The target is a DUF3368 domain-containing protein from Chloroflexota.

Target sequence: MPQVVDNTVLTNFCLVDRLDILHSLFGNVYVTHEVREEVLRGLAEGYAFMSRAEADIGVGPGSWLQLVGFDTSDEEQSFREFTMGLGFGEASCLALSRHRGWMVLTDDKSARRKLQDEELPLTGTLGILRLAVEREVLSAQEGNELLRRMAAAGYRSPYDDLRDMDQA

Starting nanobody, numbered sequentially: QVQLVESGGGLVQAGGSLRLSCAASGITVSSNTMGWYRQAPGKERELVAGILSVTGRTYYADSVKGRFTISRDNAKNTVYLQMNSLKPEDTAVYYCAAYLYMRPSDPYWGQGTQVTVSS

In silico complex, binder last:
């Protein structure tokens, strides 16, 4: 199952300089034109750490963050519908999930709710860190340290320890 | 504080043209994704046109492609919707929206401007 990532997840992993975790877990990951726009806006706003994501976005086999656009008018229509309650980056990811069945990597509350309402596949930063620990890409200690660093930079997690997610 | 004020609506004959304006304050239109939406009576609001800030990529509903054009004037901090070849089906309240980087799923909305296309 392919994954498409929005700016919320990219930001968290760029903040802690561990974008490599996404690459290790998923291989190639898709980034829409609309999500790339948000990366570029972040750079223009002075969030220099987003250069890590921008450097890895491209087309073809030399880039693991694969730039992607809509293939059909149905995808474009779904995108336009989703912009009613979502930013353009999130809306584009949901359009691809609805029509291609791709998993959406997002921490945006509104995007997550809409994906759940439509029973579309999703995960977020916490799920990614837990998966990284399960696959031994990280130790539990390393995962909890990354979560703490993301929280110190403004990421609002519902859990202080990745082990607590098993209660959900 | 962010304010978006639409103007330029009115009554127009089918086949005619109007230009809508969205004057922004509290944000810079060149730095934010901007959209025009419309809502006809008894229907849900829909995206008519959008424009991205950095790349300038534009979006249009299928029903308006080739007839409507979104643009912006950075000096006036204003976004426009040029509407040509108007049809009765274009009758709606038109809203401007701004998508801020830090809260992209919580856009700011204008009050709306009525467009009525008579046959």
């Amino acid at each position: 199952m392919p994954q498409v990532v929005d700016n919320t997840v990219l930001t968290n992993f760029c903040l802690v300089d561990r974008l490599d975790i996404l690459h290790s877990l998923f291989g190639n990951v898709y980034v829409t034109h609309e999500v790339r726009e948000e990366v570029l806006r972040g750079l223009a706003e002075g969030y220099a750490f987003m250069s890590r994501a921008e450097a890895d976005i491209g087309v073809g086999p030399g880039s693991w963050l694969q730039l992607v656009g809509f293939d059909t008018s149905d995808e474009e229509q779904s995108f336009r519908e989703f912009t009613m309650g979502l930013g353009f980056g999130e809306a584009s990811c949901l359009a691809l999930s609805r029509h291609r069945g791709w998993m959406v990597l997002t921490d945006d509350k509104s995007a997550r709710r809409k994906l759940q309402d439509e029973e579309l596949p999703l995960t977020g930063t916490l799920g990614i860190l837990r998966l990284a620990v399960e696959r031994e890409v990280l130790s539990a200690q390393e995962g909890n340290e990354l979560l703490r660093r993301m929280a110190a930079a403004g990421y609002r997690s519902p859990y202080d320890d990745l082990r607590d997610m098993d209660q959900a | 504080q962010v304010q978006l004020v639409e103007s330029g609506g009115g009554l127009v004959q089918a086949g005619g043209s109007l230009r809508l304006s969205c004057a922004a304050s509290g944000i810079t239109v060149s730095s934010n994704t901007m959209g025009w939406y419309r809502q006809a009576p008894g229907k849900e609001r829909e995206l008519v046109a959008g424009i991205l800030s950095v790349t300038g990529r534009t979006y249009y509903a299928d029903s308006v492609k080739g007839r409507f054009t979104i643009s912006r004037d950075n000096a006036k901090n204003t976004v426009y919707l040029q509407m040509n070849s108007l049809k009765p089906e274009d009758t709606a309240v038109y809203y401007c929206a701004a998508y801020l980087y830090m809260r992209p799923s919580d856009p700011y909305w204008g009050q709306g401007t009525q467009v009525t296309v008579s046959s």

All structures and outcomes here are computed predictions, not measurements.

## Mutant 1: Y101→G

In the binder's CDR3, Y101 hydrogen-bonds to target N7 and lies against E38, R41, G42 and Y47. The Y101→G mutant, modelled in complex with the target, is seemingly a stronger binder and becomes the incumbent, the design on which further substitutions are made.

Glycine only grazes target R41, and a few contacts elsewhere disappear, but binder M102 now meets target G42 and Y47. This neighbour may compensate for the missing ring.

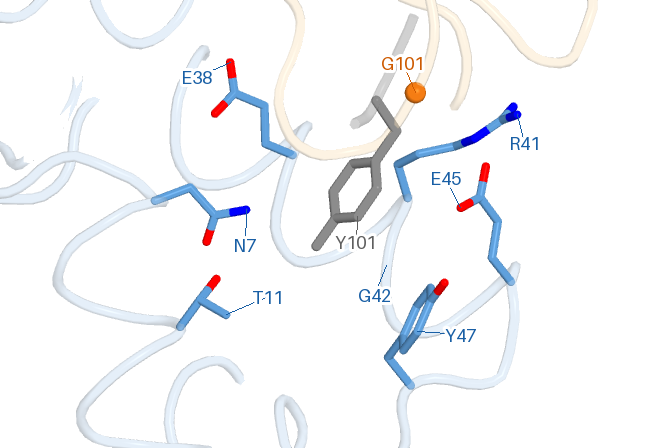
Y101→G, with the old residue gray, the new one orange and target residues, including N7, R41 and Y47, blue. Dashes in these pictures mark polar contacts in a single prediction; a bond that most other predictions lack is treated as absent in the text.

## Mutant 2: R57→N

R57 in CDR2 rests on target H33. Judged against the incumbent, R57→N is predicted to confer greatly diminished binding and is dropped. No reliable pose emerges, and that single contact does not explain so large a loss.

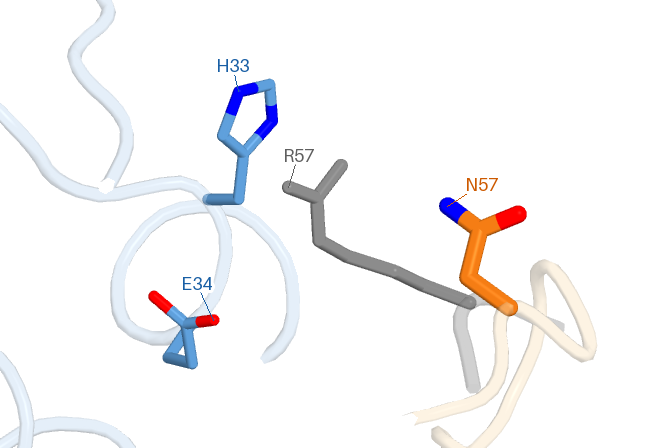
R57→N, overlaid on the incumbent's pose near target H33 and E34.

## Mutant 3: Y99→H

Here Y99→H is examined, replacing a CDR3 tyrosine that hydrogen-bonds to the target's T83 backbone and contacts G87 and F88. Predicted binding is enhanced, and the substitution is kept.

Histidine gives up that hydrogen bond but fits against target T83 and F88, while binder S105 gains a hydrogen bond to target D108. The smaller ring may let the loop settle differently.

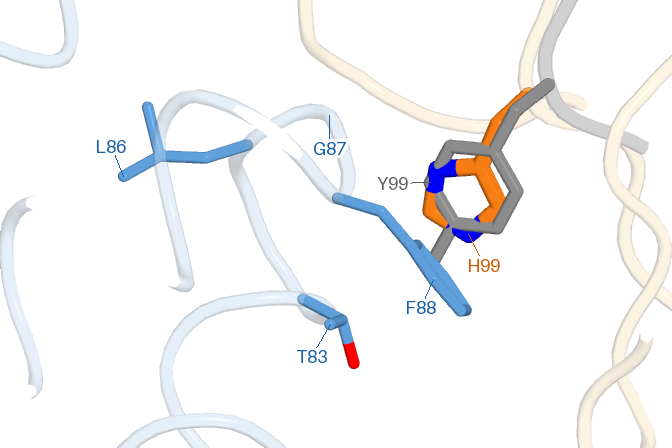
Y99→H beside target T83, G87 and F88.

## Mutant 4: L52→R

L52 in CDR2 sits against target E37 and F88. With L52→R, predicted affinity falls sharply, so leucine stays. The mutant cannot be placed with confidence. Despite the nearby glutamate, a long, charged side chain probably suits the space beside F88 poorly.

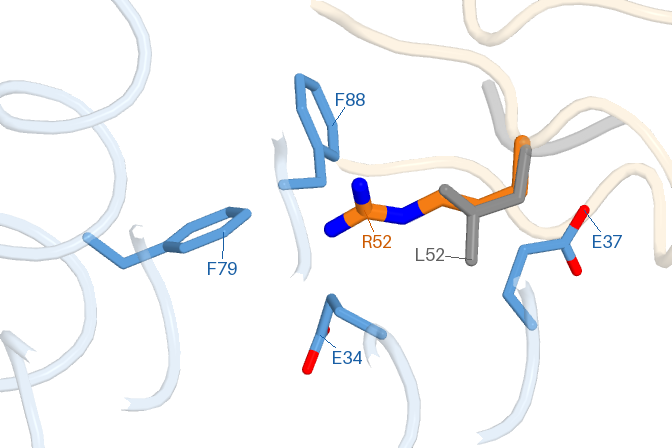
L52→R, overlaid on the incumbent's pose near target E37 and F88.

## Mutant 5: S31→N

S31 in CDR1 hydrogen-bonds through its backbone to target R41. In the presence of S31→N, modelled binding appears essentially unaffected, and the incumbent stands. Asparagine merely brushes R41, suggesting that this bond is dispensable.

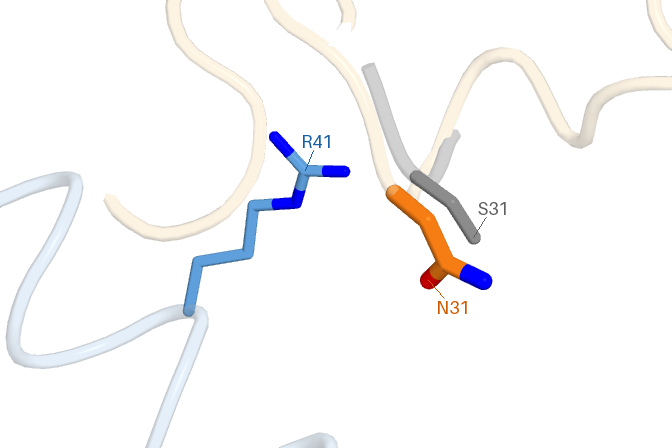
S31→N beside target R41.

## Mutant 6: V54→I/Y59→G/P107→S

In CDR2, V54 contacts target E37, L40 and R41, its backbone hydrogen-bonding to E37. Binder Y59 hydrogen-bonds to target E34 and lies against F79 and F88, while P107 in CDR3 grazes target T83 and M84. Modelled with the target, V54→I/Y59→G/P107→S is seemingly a much weaker binder and is discarded.

There is no dependable pose to inspect. Losing the tyrosine ring is a plausible cause, but no substitution is tested alone.

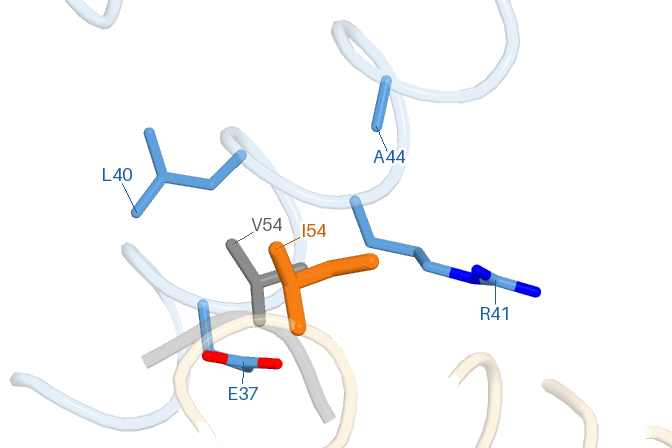
V54→I, overlaid on the incumbent's pose near target E37, L40 and R41.

## Mutant 7: G101→Y/D106→G

In CDR3, G101 now has no stable target contact, and D106 just reaches target G85. Judged against the incumbent, G101→Y/D106→G confers improved predicted binding, and both substitutions carry forward.

The restored tyrosine covers target E38, R41, G42, E45 and Y47. Binder G106 forms a backbone-to-backbone hydrogen bond with target G85, although binder S105 loses its bond to target D108. Glycine's flexibility may allow a closer approach, but the two contributions cannot be separated. A residue once removed with benefit can evidently belong to a better design in a changed loop.

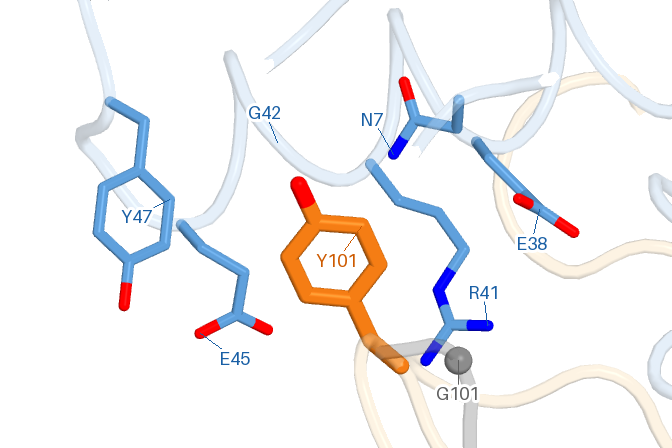
G101→Y among target E38, R41, G42, E45 and Y47.

## Mutant 8: T33→L/L52→F/G106→A

Here T33→L/L52→F/G106→A is examined. T33 in CDR1 touches target F88, binder L52 touches target E37 and F88, and binder G106 bonds to target G85. Predicted binding is greatly diminished, and the incumbent remains.

Both enlarged side chains still reach F88, and the phenylalanine adds target E34. However, alanine meets G85 without the hydrogen bond, and binder S53 and V54 lose their bonds to E37. Extra bulk may displace CDR2, outweighing contacts gained elsewhere.

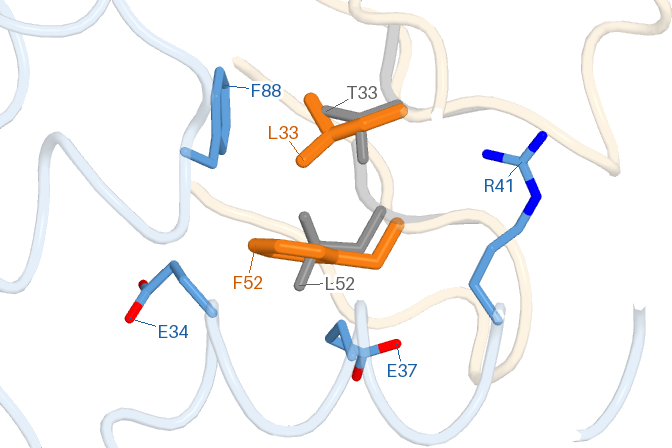
L52→F and T33→L near target E34, E37 and F88.

## Mutant 9: S53→V/R57→Y

S53 in CDR2 hydrogen-bonds to target E37 through both backbone and side chain, and binder R57 leans on target H33. With S53→V/R57→Y, computed affinity falls steeply, and neither is kept.

Valine retains only the backbone bond, and tyrosine finds no lasting contact. The pose shifts, and binder K65 loses its salt bridge to target E76. The missing serine hydroxyl may matter, though either substitution could be responsible.

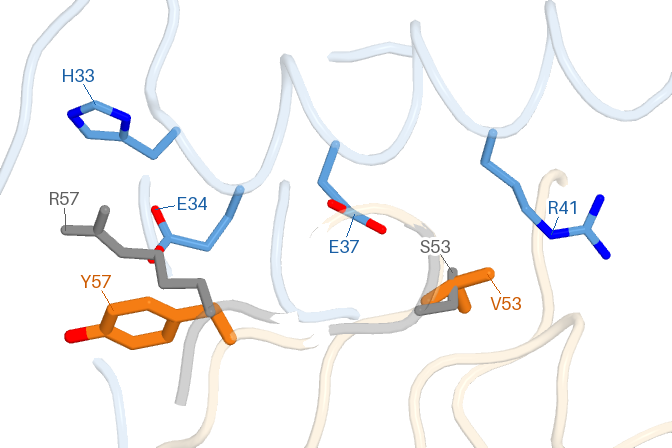
S53→V and R57→Y near target H33 and E37.

## Mutant 10: S31→G/L100→I/R103→G

The backbone of binder S31 bonds to target R41, while L100 and R103 in CDR3 make no persistent target contact. In the presence of S31→G/L100→I/R103→G, modelled binding appears enhanced, giving a new incumbent.

G31 keeps the backbone bond, and the other two positions still lack stable contacts. Binder L47 and M102 gain contacts with target F88 and Y47 respectively, while binder Y101 loses target E38. The benefit may come indirectly through loop shape and cannot be assigned to one substitution.

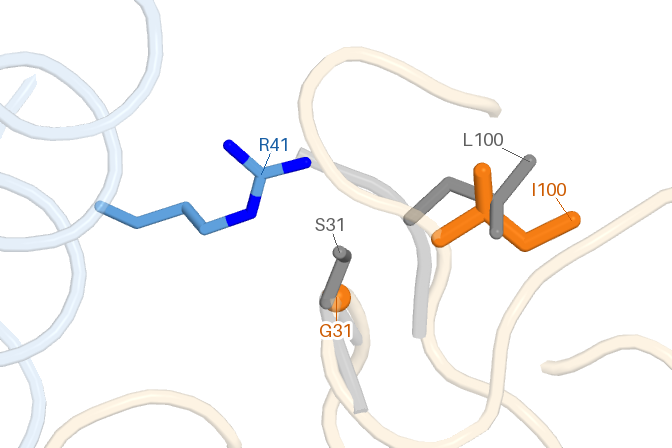
S31→G and L100→I with target R41.

## Mutant 11: V54→R/H99→A

Binder V54 nestles against target E37, L40 and R41, and binder H99 against target T83 and F88. The modelled V54→R/H99→A mutant is seemingly a far weaker binder and is set aside.

No trustworthy pose results. Arginine might crowd or repel target R41, and alanine removes a ring from beside F88, so either could contribute.

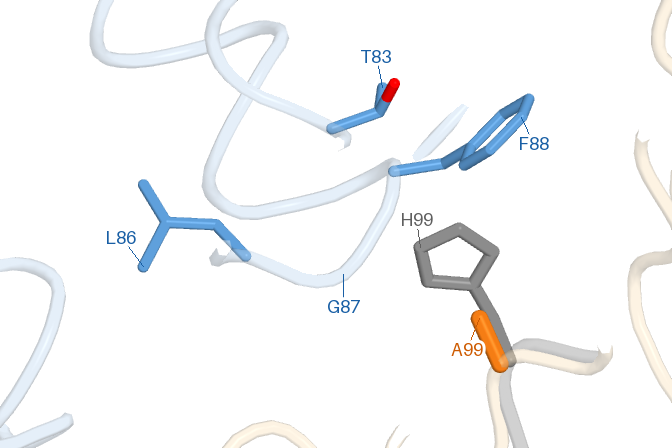
H99→A, overlaid on the incumbent's pose near target T83 and F88.

## Mutant 12: S105→V

S105 in CDR3 hydrogen-bonds to target S110 and, backbone to backbone, to G87. Judged against the incumbent, S105→V confers no appreciable change in predicted binding and is not adopted.

Valine instead rests on target L86, and binder L47 loses target F88. The new nonpolar contact may offset the lost bonds.

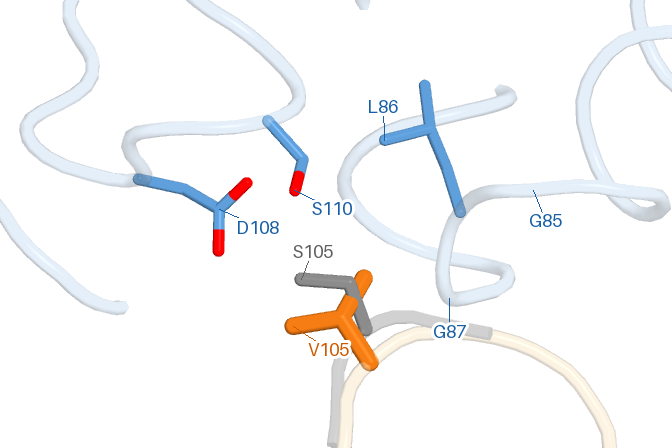
S105→V near target L86, G87 and S110.

## Mutant 13: G31→S/H99→Y/Y101→F

Here G31→S/H99→Y/Y101→F is examined. On the binder, G31 bonds to target R41, H99 touches target T83 and F88, and Y101 covers target R41, G42 and E45. Predicted binding is diminished, so the incumbent holds.

Serine keeps the backbone bond, Y99 regains its bond to T83, and phenylalanine preserves the ring contacts while adding target Y47. Binder L47 loses target F88. These contacts do not clearly explain the decline, although it agrees with the earlier preference for histidine at 99.

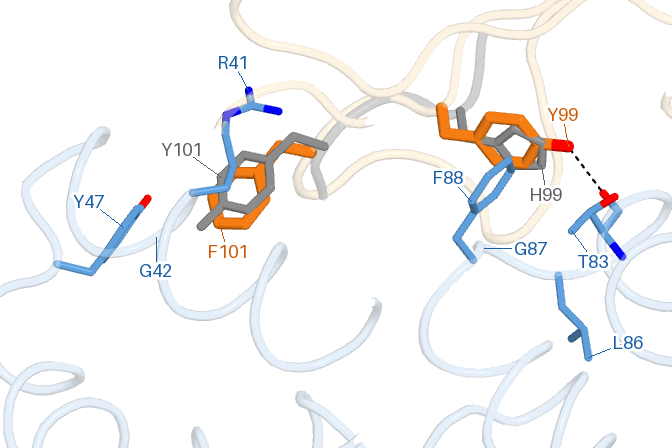
Y101→F and H99→Y near target R41, Y47, T83 and F88.

## Mutant 14: R57→I

Binder R57 lies against target H33. With R57→I, predicted affinity stays about where it was, and arginine is retained.

Isoleucine only skims H33, and binder L47 loses target F88. Positive charge therefore seems unnecessary at 57. Isoleucine may mimic arginine's nonpolar stem better than the short, polar asparagine does.

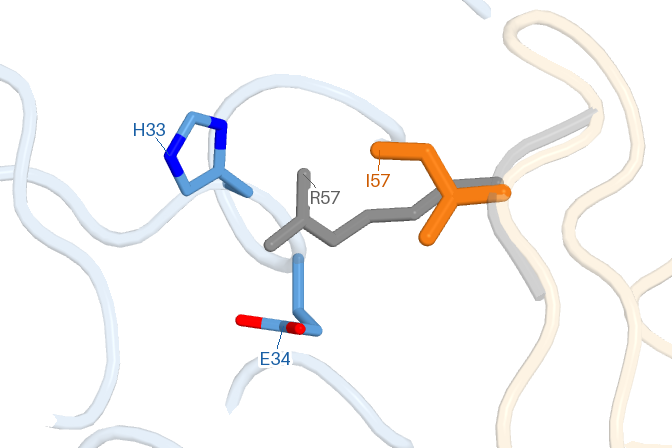
R57→I beside target H33 and E34.

## Mutant 15: S53→D/R57→L/P107→Q

On the binder, S53 bonds twice to target E37, R57 contacts target H33, and P107 brushes target T83 and M84. In the presence of S53→D/R57→L/P107→Q, modelled binding appears diminished, and the set is dropped.

Aspartate keeps the backbone bond and forms a salt bridge with target R41, but puts negative charge beside E37. Leucine maintains the H33 contact, glutamine bonds to the T83 backbone, and binder Y101 trades target E45 for E38. Repulsion from E37 may outweigh the gains, though aspartate is not tested alone.

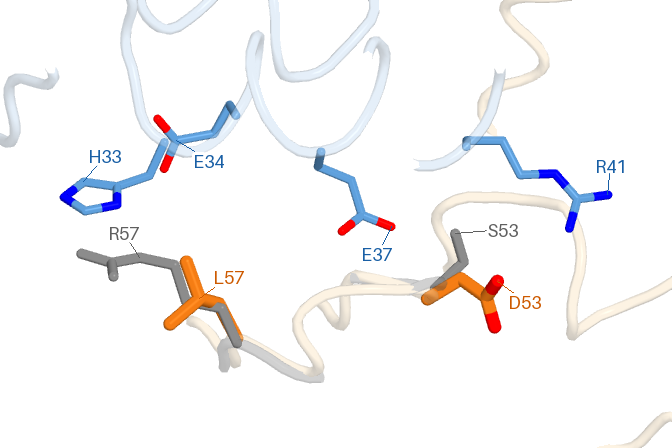
S53→D and R57→L near target H33, E37 and R41.

## The final design

The best design is mutant 10, predicted to bind far better than the starting nanobody. Its net substitutions are S31→G/Y99→H/L100→I/R103→G/D106→G.

Final sequence: QVQLVESGGGLVQAGGSLRLSCAASGITVSGNTMGWYRQAPGKERELVAGILSVTGRTYYADSVKGRFTISRDNAKNTVYLQMNSLKPEDTAVYYCAAHIYMGPSGPYWGQGTQVTVSS

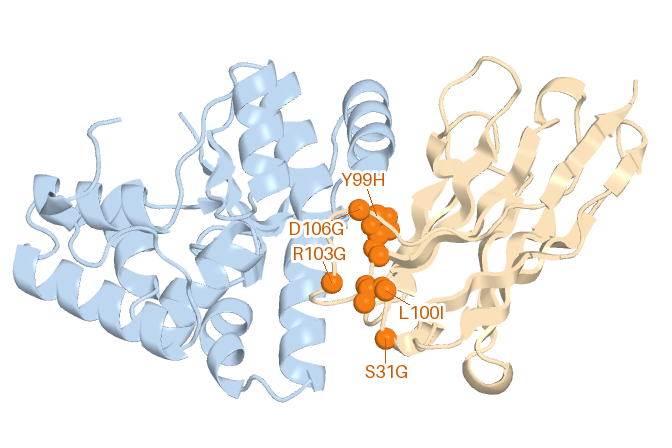
The final complex, with the target pale blue, the binder pale orange and side chains that differ from the start as orange spheres.

## What this target wants

The predictions favor preserving CDR2, where binder S53, V54 and T55 surround target E37 with hydrogen bonds and binder Y59 bonds to target E34. Target F88 gathers binder T33, L47, L52, Y59 and H99, while framework Y37, R45 and W109 rest on target M84.

In CDR2, the favored arrangement has leucine at 52, a small neutral hydrogen-bond donor at 53, a compact nonpolar residue at 54 and an aromatic ring at 59. In CDR3, histidine is preferred to tyrosine at 99, while Y101 and G106 are supported as a pair. Binder positions 31 and 105 tolerate some change, and 57 accepts arginine or isoleucine.

The predictions argue most directly against arginine at binder 52 and asparagine at 57. Combined substitutions also suggest avoiding extra bulk or lost rings around target F88, and negative charge beside target E37.